# Edits to a minibinder against a Haematobacter tail assembly chaperone

The target is a tail assembly chaperone from Haematobacter, possibly a single domain of it.

Target sequence: MDLRGIKRDTSIAQEGQWVKAVPNFEDAEFLVRGWASPKVLAYRSRLERLAPRKDRNADGSIKEAARMRIVAEVLAGVVLLDWRNIGDGGEPLEYSQELAAKIFADPDFVMFTDAVLWASNQVDAQSFMSEQDEGNS

Starting binder: MRRYSEEEKRQILAFKEEMFAFQMRGLFRRFEARLKSGEDSEEAKRRYRRRAKSYSDQYQKFVEALLQ

The predicted pose of the binder on its target:
């Protein structure tokens, strides 16, 4: 096993950005990668290439239900990296990738999925603004 | 240093456009569900407009940054 691979997974948290003041989750903080980031693009592209024929329309495009599942898997796998101040009935929930995956797959928690997507888009906007500023210096 | 070719910019834009469309479809389904459940239509419309604007602003800000 390559320890550098494990080390990169641990350092994923340093590639994300903490996002606060997320609509409907104003007390929470989410550590997320941007949706347009290279790792997210690569991960999603792989999942779409692996989608079976039953998940595809006649023209080869991904069916909507399958797209919903792929988005949930991408959010759990490479977008959401940590959270703070998330609770259930007054009990704090410790972040884990497994717990996040269960929440993203559950339609009763669509507001949570929406919040993480919103946060991911904020990171994208900030990252590309920073790239433009850096390129001009 | 992140410098993107014109082809990479097109790919990234398509990626973001697809996500924006996904968000808007989900938002519209939730709006329809609220109307069918008997929620006050003006409140449902106000929530829809607020969320749609939020998604659109994020998308537009990103597109402007990418294409400058």
């Amino acid at each position: 096993m390559d320890l550098r691979g494990i080390k990169r997974d641990t350092s994923i948290a340093q590639e994300g950005q903490w996002v606060k003041a997320v609509p409907n989750f104003e007390d929470a903080e989410f550590l997320v990668r941007g949706w347009a980031s290279p790792k997210v693009l690569a991960y999603r592209s792989r999942l779409e290439r692996l989608a079976p024929r039953k998940d595809r329309n006649a023209d080869g495009s991904i069916k909507e239900a399958a797209r919903m599942r792929i988005v949930a898997e991408v959010l759990a796998g490479v977008v959401l990296l940590d959270w703070r101040n998330i609770g259930d009935g007054g009990e704090p929930l410790e972040y884990s990738q497994e717990l996040a995956a269960k929440i993203f797959a559950d339609p009763d928690f669509v507001m949570f999925t929406d919040a993480v997507l919103w946060a991911s888009n904020q990171v994208d906007a900030q990252s590309f603004m920073s790239e433009q500023d850096e390129g001009n210096s | 240093m992140r410098r993107y070719s014109e082809e990479e910019k097109r790919q990234i834009l398509a990626f973001k456009e697809e996500m924006f469309a996904f968000q808007m479809r989900g938002l519209f389904r939730r709006f329809e569900a609220r109307l069918k459940s008997g929620e006050d239509s003006e409140e449902a419309k106000r929530r829809y407009r607020r969320r749609a604007k939020s998604y659109s602003d994020q998308y537009q800000k990103f597109v402007e940054a990418l294409l400058q």

All structures and binding effects described here are computed predictions, not laboratory measurements.

## K16S

Lys16, in the binder's first helix, packs against the target's Ala36 and Asp124, hydrogen-bonds to Asn121 and forms a salt bridge with Asp124. With serine in its place, predicted binding is much weaker, and the variant has no reliable pose. Serine is short and uncharged, so it probably cannot replace either the packing or the charge pairing.

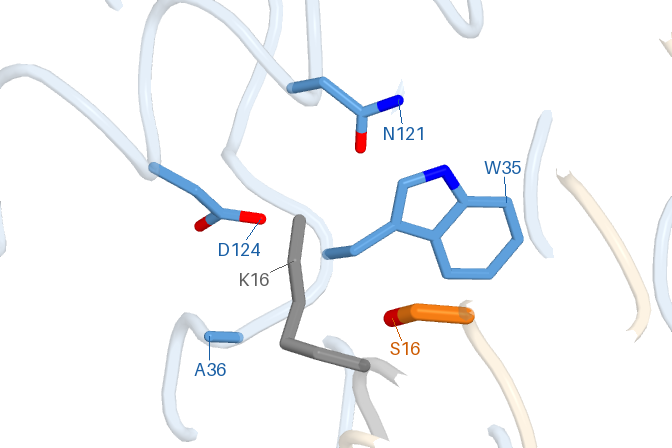
K16S beside the target's Ala36, Asn121 and Asp124, with the old side chain in gray, the new one in orange and target residues in blue. Throughout, dashed lines are the polar contacts of just the one model drawn; the discussion ignores those that don't recur across predictions.

## F62M

Phe62, in the binder's second helix, rests against the target's Ala36, Asp124 and Phe128. Changing it to methionine is computed to be highly unfavorable, leaving the binder's placement uncertain. Methionine is hydrophobic too, but its flexible chain may be a poor substitute for a flat ring next to the target's Phe128.

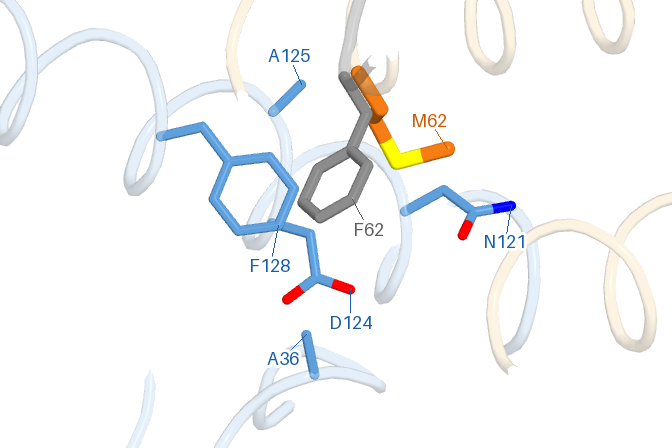
F62M with the target's Ala36, Asp124 and Phe128.

## F62L

Leucine now replaces the same ring against the target's Ala36, Asp124 and Phe128. Predicted binding is weaker, though the loss is smaller than with methionine. Again no dependable pose emerges. Branched leucine may fill the space somewhat better, but hydrophobicity alone does not seem to be enough.

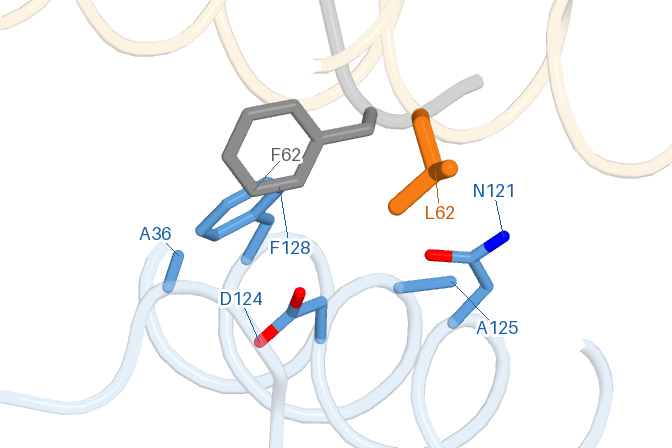
F62L with the target's Ala36, Asp124 and Phe128.

## K16E

This edit reverses the charge of the binder's Lys16, the partner of the target's Asn121 and Asp124. It is computed to be very unfavorable, and the complex cannot be modelled with confidence. Glutamate would likely repel Asp124, but since neutral serine also fares badly, losing the lysine may be sufficient explanation.

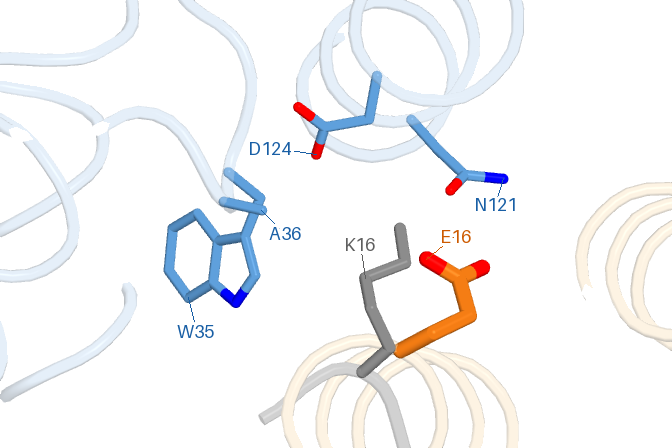
K16E with the target's Ala36, Asn121 and Asp124.

## Y4F

Tyr4 lies in the binder's N-terminal loop and packs against the target's Phe128. When phenylalanine replaces it, predicted binding is essentially unchanged. The new ring keeps the same contact, suggesting that the hydroxyl contributes little. The starting binder remains the best design so far.

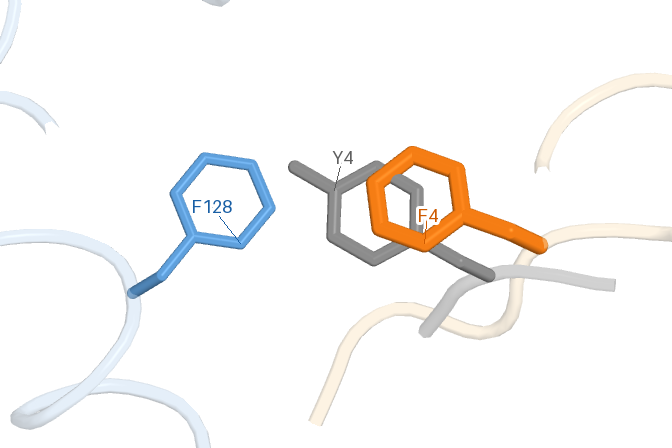
Y4F beside the target's Phe128.

## R29L

Arg29, in the binder's first helix, forms a salt bridge with the target's Glu64. Leucine here makes predicted binding far weaker, with no trustworthy pose. A shorter, nonpolar side chain cannot pair with a carboxylate, which probably accounts for the loss.

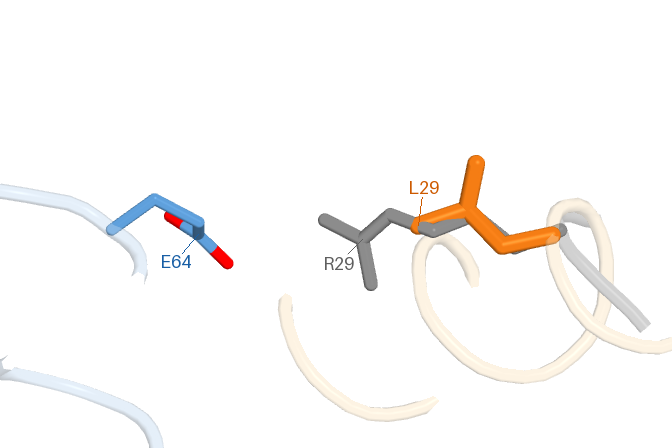
R29L beside the target's Glu64.

## Q58R

Gln58, in the binder's second helix, packs against the target's Trp118 and Asn121 and hydrogen-bonds to Gln122 and the Trp118 backbone. Substituting arginine is computed to be strongly unfavorable, and the binding arrangement becomes uncertain. Glutamine's amide can both donate and accept hydrogen bonds, whereas arginine's side chain only donates and may be too long for this spot.

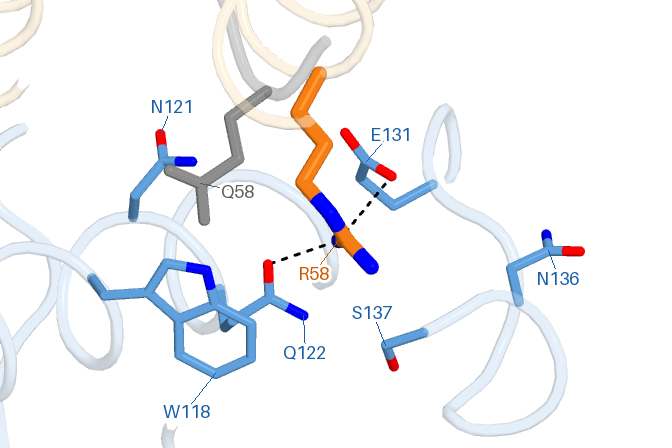
Q58R with the target's Trp118, Asn121 and Gln122.

## Y4H

Histidine replaces the binder's Tyr4, the loop residue lying against the target's Phe128. Predicted binding is stronger. His4 still packs on Phe128 and gains no new partner, so the contacts do not explain the improvement, although a smaller, polar ring may suit this edge of the interface. The variant becomes the best design so far, and Y4H is carried forward.

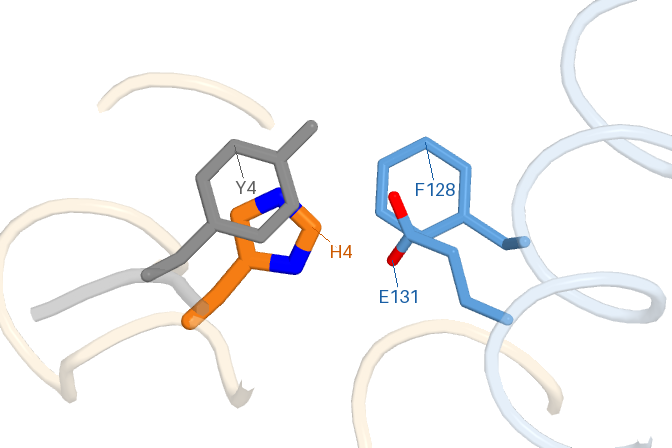
Y4H with the target's Phe128 and Glu131.

## F62K

Lysine takes the place of the binder's Phe62, which packs against the target's Ala36, Asp124 and Phe128. Compared with the His4 design, predicted binding is much weaker, and no convincing pose is found. Lysine could in principle pair with Asp124, but that possibility apparently does not make up for the missing ring.

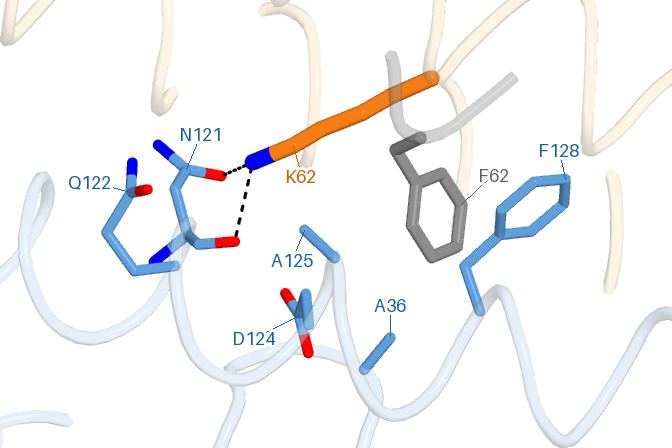
F62K with the target's Ala36, Asp124 and Phe128.

## Q23R

Gln23, in the binder's first helix, hydrogen-bonds to the target's Asn121. The change to arginine is computed to be very unfavorable and leaves the pose unresolved. The binder's Lys16 and Gln58 also contact Asn121, so a longer, charged side chain may disturb a closely fitted polar network.

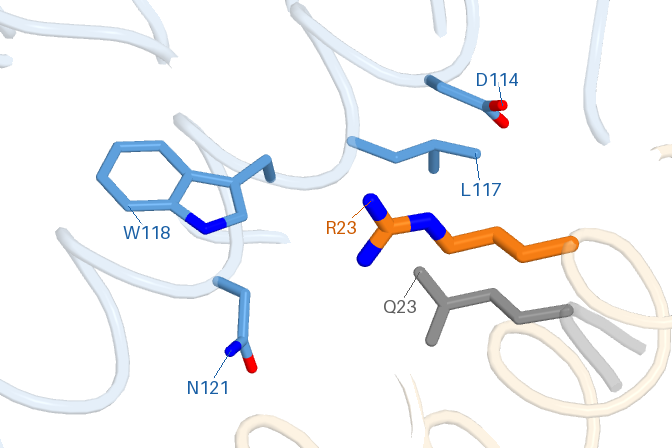
Q23R with the target's Asp114, Leu117, Trp118 and Asn121.

## E18Y

Glu18, in the binder's first helix, forms salt bridges with the target's Arg44 and Arg67, while also lying near the like-charged Glu48. With tyrosine, predicted binding is far weaker and the binder has no well-defined placement. Pairing with the arginines probably matters more than any relief from repulsion by Glu48.

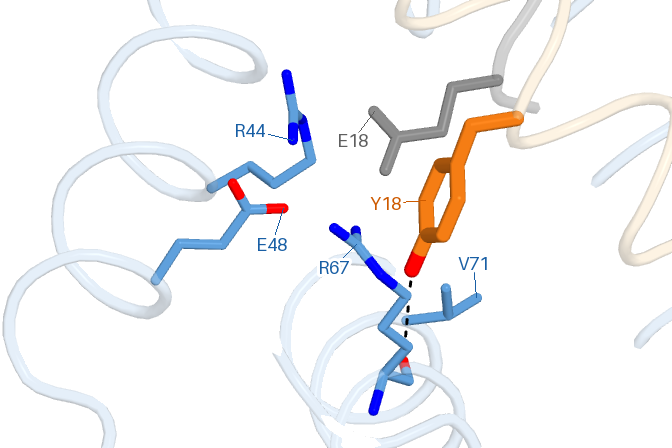
E18Y with the target's Arg44, Glu48 and Arg67.

## E18K

Here lysine replaces the binder's Glu18 among the target's Arg44, Arg67 and Glu48. The reversal is computed to be highly unfavorable, without a reliable pose. Lysine might attract Glu48, but it would also face the arginines. Together with the tyrosine result, this points to a need for negative charge.

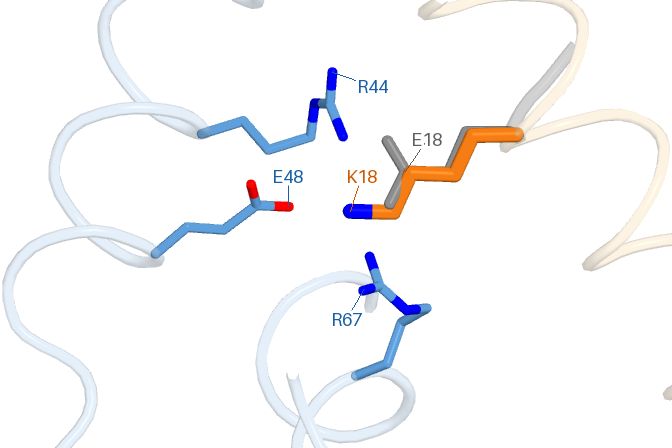
E18K laid onto the earlier design's pose, with the target's Arg44, Glu48 and Arg67.

## Q23H

This variant puts histidine in place of the binder's Gln23, which hydrogen-bonds to the target's Asn121. Predicted binding is much weaker, and the model of the complex is uncertain. Histidine can form hydrogen bonds, but its rigid ring may not position them as glutamine does. As with arginine, polarity alone appears insufficient.

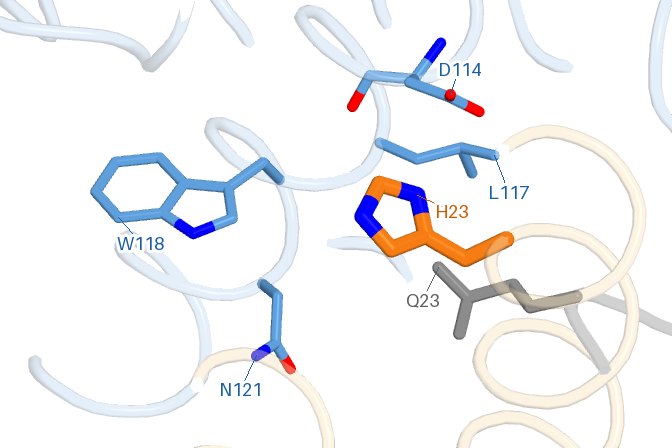
Q23H with the target's Asp114, Leu117, Trp118 and Asn121.

## Y55N

Tyr55, in the binder's second helix, hydrogen-bonds to the target's Asp114. Shortening it to asparagine is computed to be unfavorable.

Asn55 keeps the hydrogen bond, but other contacts shift. The binder's Gln23 gains a hydrogen bond to the target's Asp114 and packs on Leu117, while the binder's Leu27 meets the target's Met111. Meanwhile, the binder's Arg30 loses its salt bridge to Asp114, its Lys16 stops packing on Ala36, and its Glu18 moves away from Glu48. The tyrosine's bulk may therefore help set how the helices sit on the target.

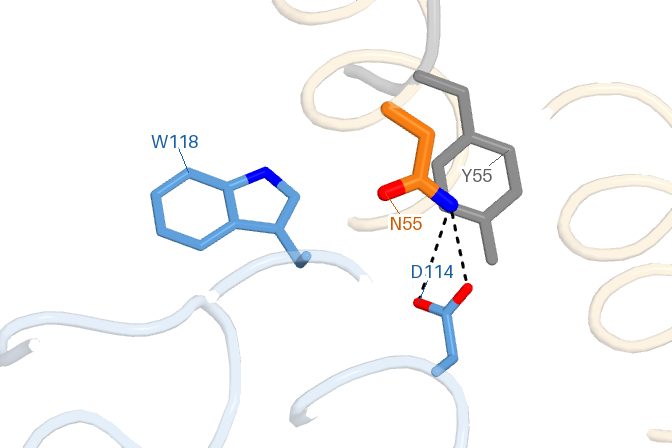
Y55N with the target's Asp114 and Trp118.

## R29Q

Glutamine replaces the binder's Arg29, the salt-bridge partner of the target's Glu64. Predicted binding is far weaker. Gln29 makes no lasting contact with the target. Since both polar glutamine and nonpolar leucine fall short, this position probably depends on arginine's charge and reach.

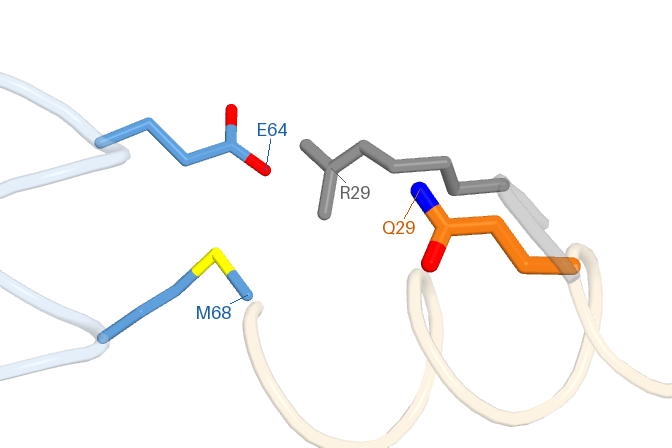
R29Q with the target's Glu64 and Met68.

## M1N

Met1, at the start of the binder's N-terminal loop, has no persistent contact with the target. Changing it to asparagine makes predicted binding much stronger.

Asn1 only grazes the target's Glu131 and Gln132. Elsewhere, the binder's Tyr55 gains packing against the target's Asp114, while the binder's Ile12 loses contact with Phe128 and its Gln58 loses a hydrogen bond to Asn121. A small polar residue may suit the exposed terminus, but these modest changes do not explain so large a gain. M1N joins Y4H in the best design so far.

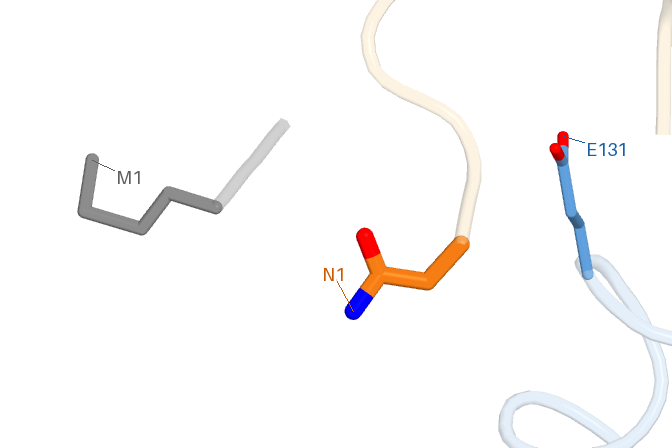
M1N beside the target's Glu131, with the old binder laid onto the variant's pose.

## Q58D

Aspartate replaces the binder's Gln58, which packs on the target's Trp118 and Asn121 and hydrogen-bonds to Gln122 and the Trp118 backbone. Against the Asn1 and His4 design, the edit is computed to be strongly unfavorable, with no dependable pose. Aspartate is shorter and cannot donate a hydrogen bond to a backbone carbonyl. With arginine also disfavored, the site seems to prefer a neutral amide of glutamine's length.

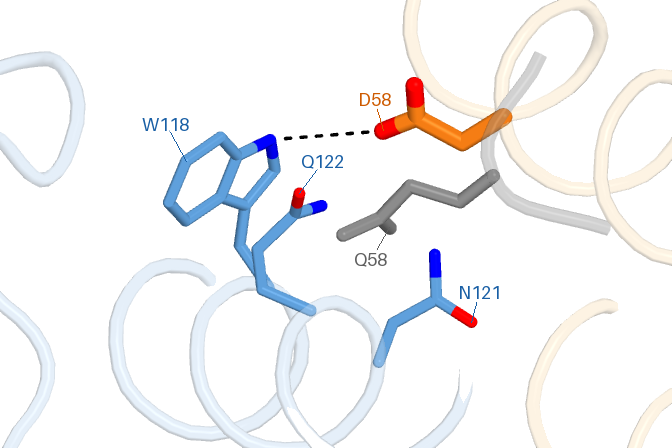
Q58D with the target's Trp118, Asn121 and Gln122.

## F62K again

The binder's Phe62 still packs against the target's Ala36, Asp124 and Phe128, and lysine is now tried there with Asn1 present. Predicted binding is once more much weaker, and the pose is uncertain. The altered terminus does not appear to lessen the need for this ring.

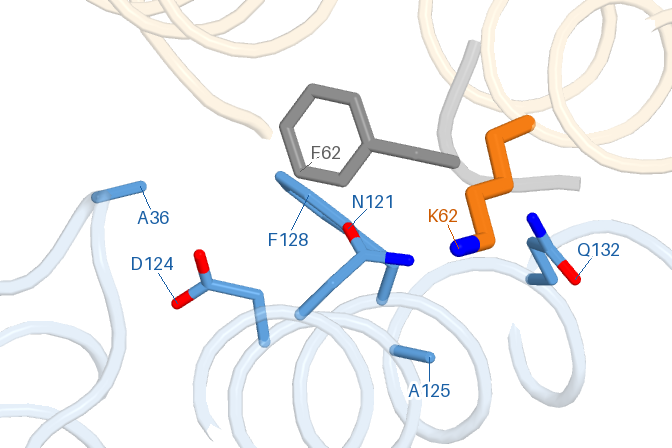
F62K with the target's Ala36, Asp124, Phe128 and Gln132.

## Q23R again

Arginine is also retried with Asn1 present, replacing the binder's Gln23 and its hydrogen bond to the target's Asn121. The edit is computed to be very unfavorable here too, giving no reliable complex. The repeated result supports a specific fit for glutamine.

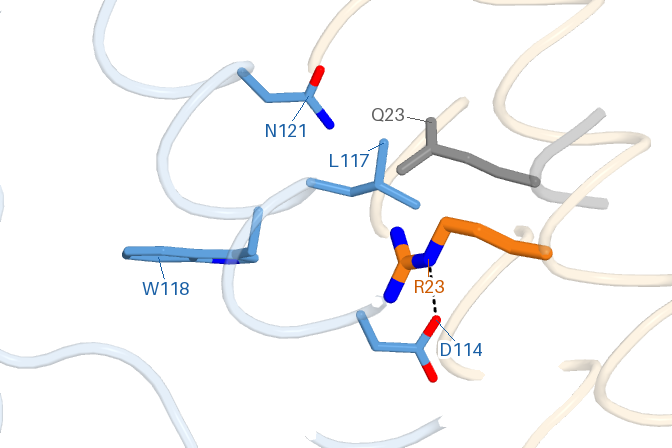
Q23R with the target's Asp114, Leu117, Trp118 and Asn121.

## The resulting design

The best design overall carries M1N and Y4H. Its predicted binding is much stronger than that of the starting binder, and its interface is modelled with confidence.

Final binder: NRRHSEEEKRQILAFKEEMFAFQMRGLFRRFEARLKSGEDSEEAKRRYRRRAKSYSDQYQKFVEALLQ

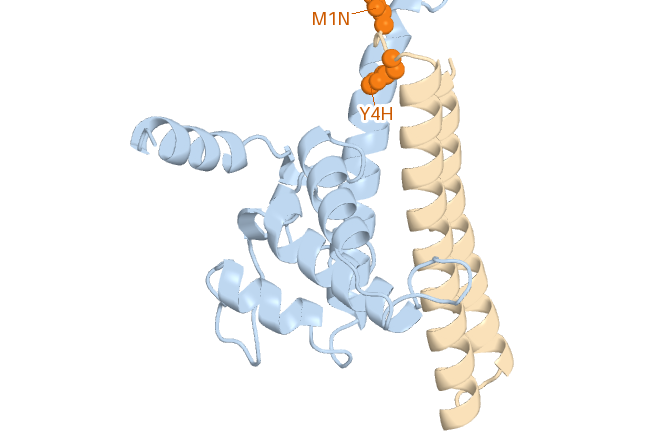
The whole final complex, with the target in pale blue, the binder in pale orange and the side chains that differ from the start as orange spheres.

## What the predictions favor against this target

The predictions favor keeping the binder's helical contacts. At position 62 they prefer phenylalanine against the target's Ala36, Asp124 and Phe128, over methionine, leucine or lysine. Around the target's Asn121, they favor a lysine at binder position 16 that also pairs with Asp124, and glutamines at 23 and 58. Tyrosine is preferred to asparagine at 55, beside the target's Asp114. The favored charges are complementary, with the binder's Glu18 facing the target's Arg44 and the binder's Arg29 facing Glu64.

Other contacts appear in the final model but are untested by edits. The binder's Phe15, Met19 and Phe22 cover a largely hydrophobic surface that includes the target's Trp35, Leu41, Met68, Val71 and Leu117. The binder's Ala65 and Leu66 pack on the target's Phe128. Salt bridges join the binder's Arg2 to Glu131, its Arg25 to Glu64, and its Arg30 and Arg51 to Asp114.

The predicted gains both lie in the binder's N-terminal loop, with asparagine at 1 and histidine at 4, though their cause remains unclear. That loop looks like the most promising place for further edits. The predictions argue against removing or reversing the charges at 16, 18 and 29, replacing the glutamines at 23 and 58, or giving up the rings at 55 and 62.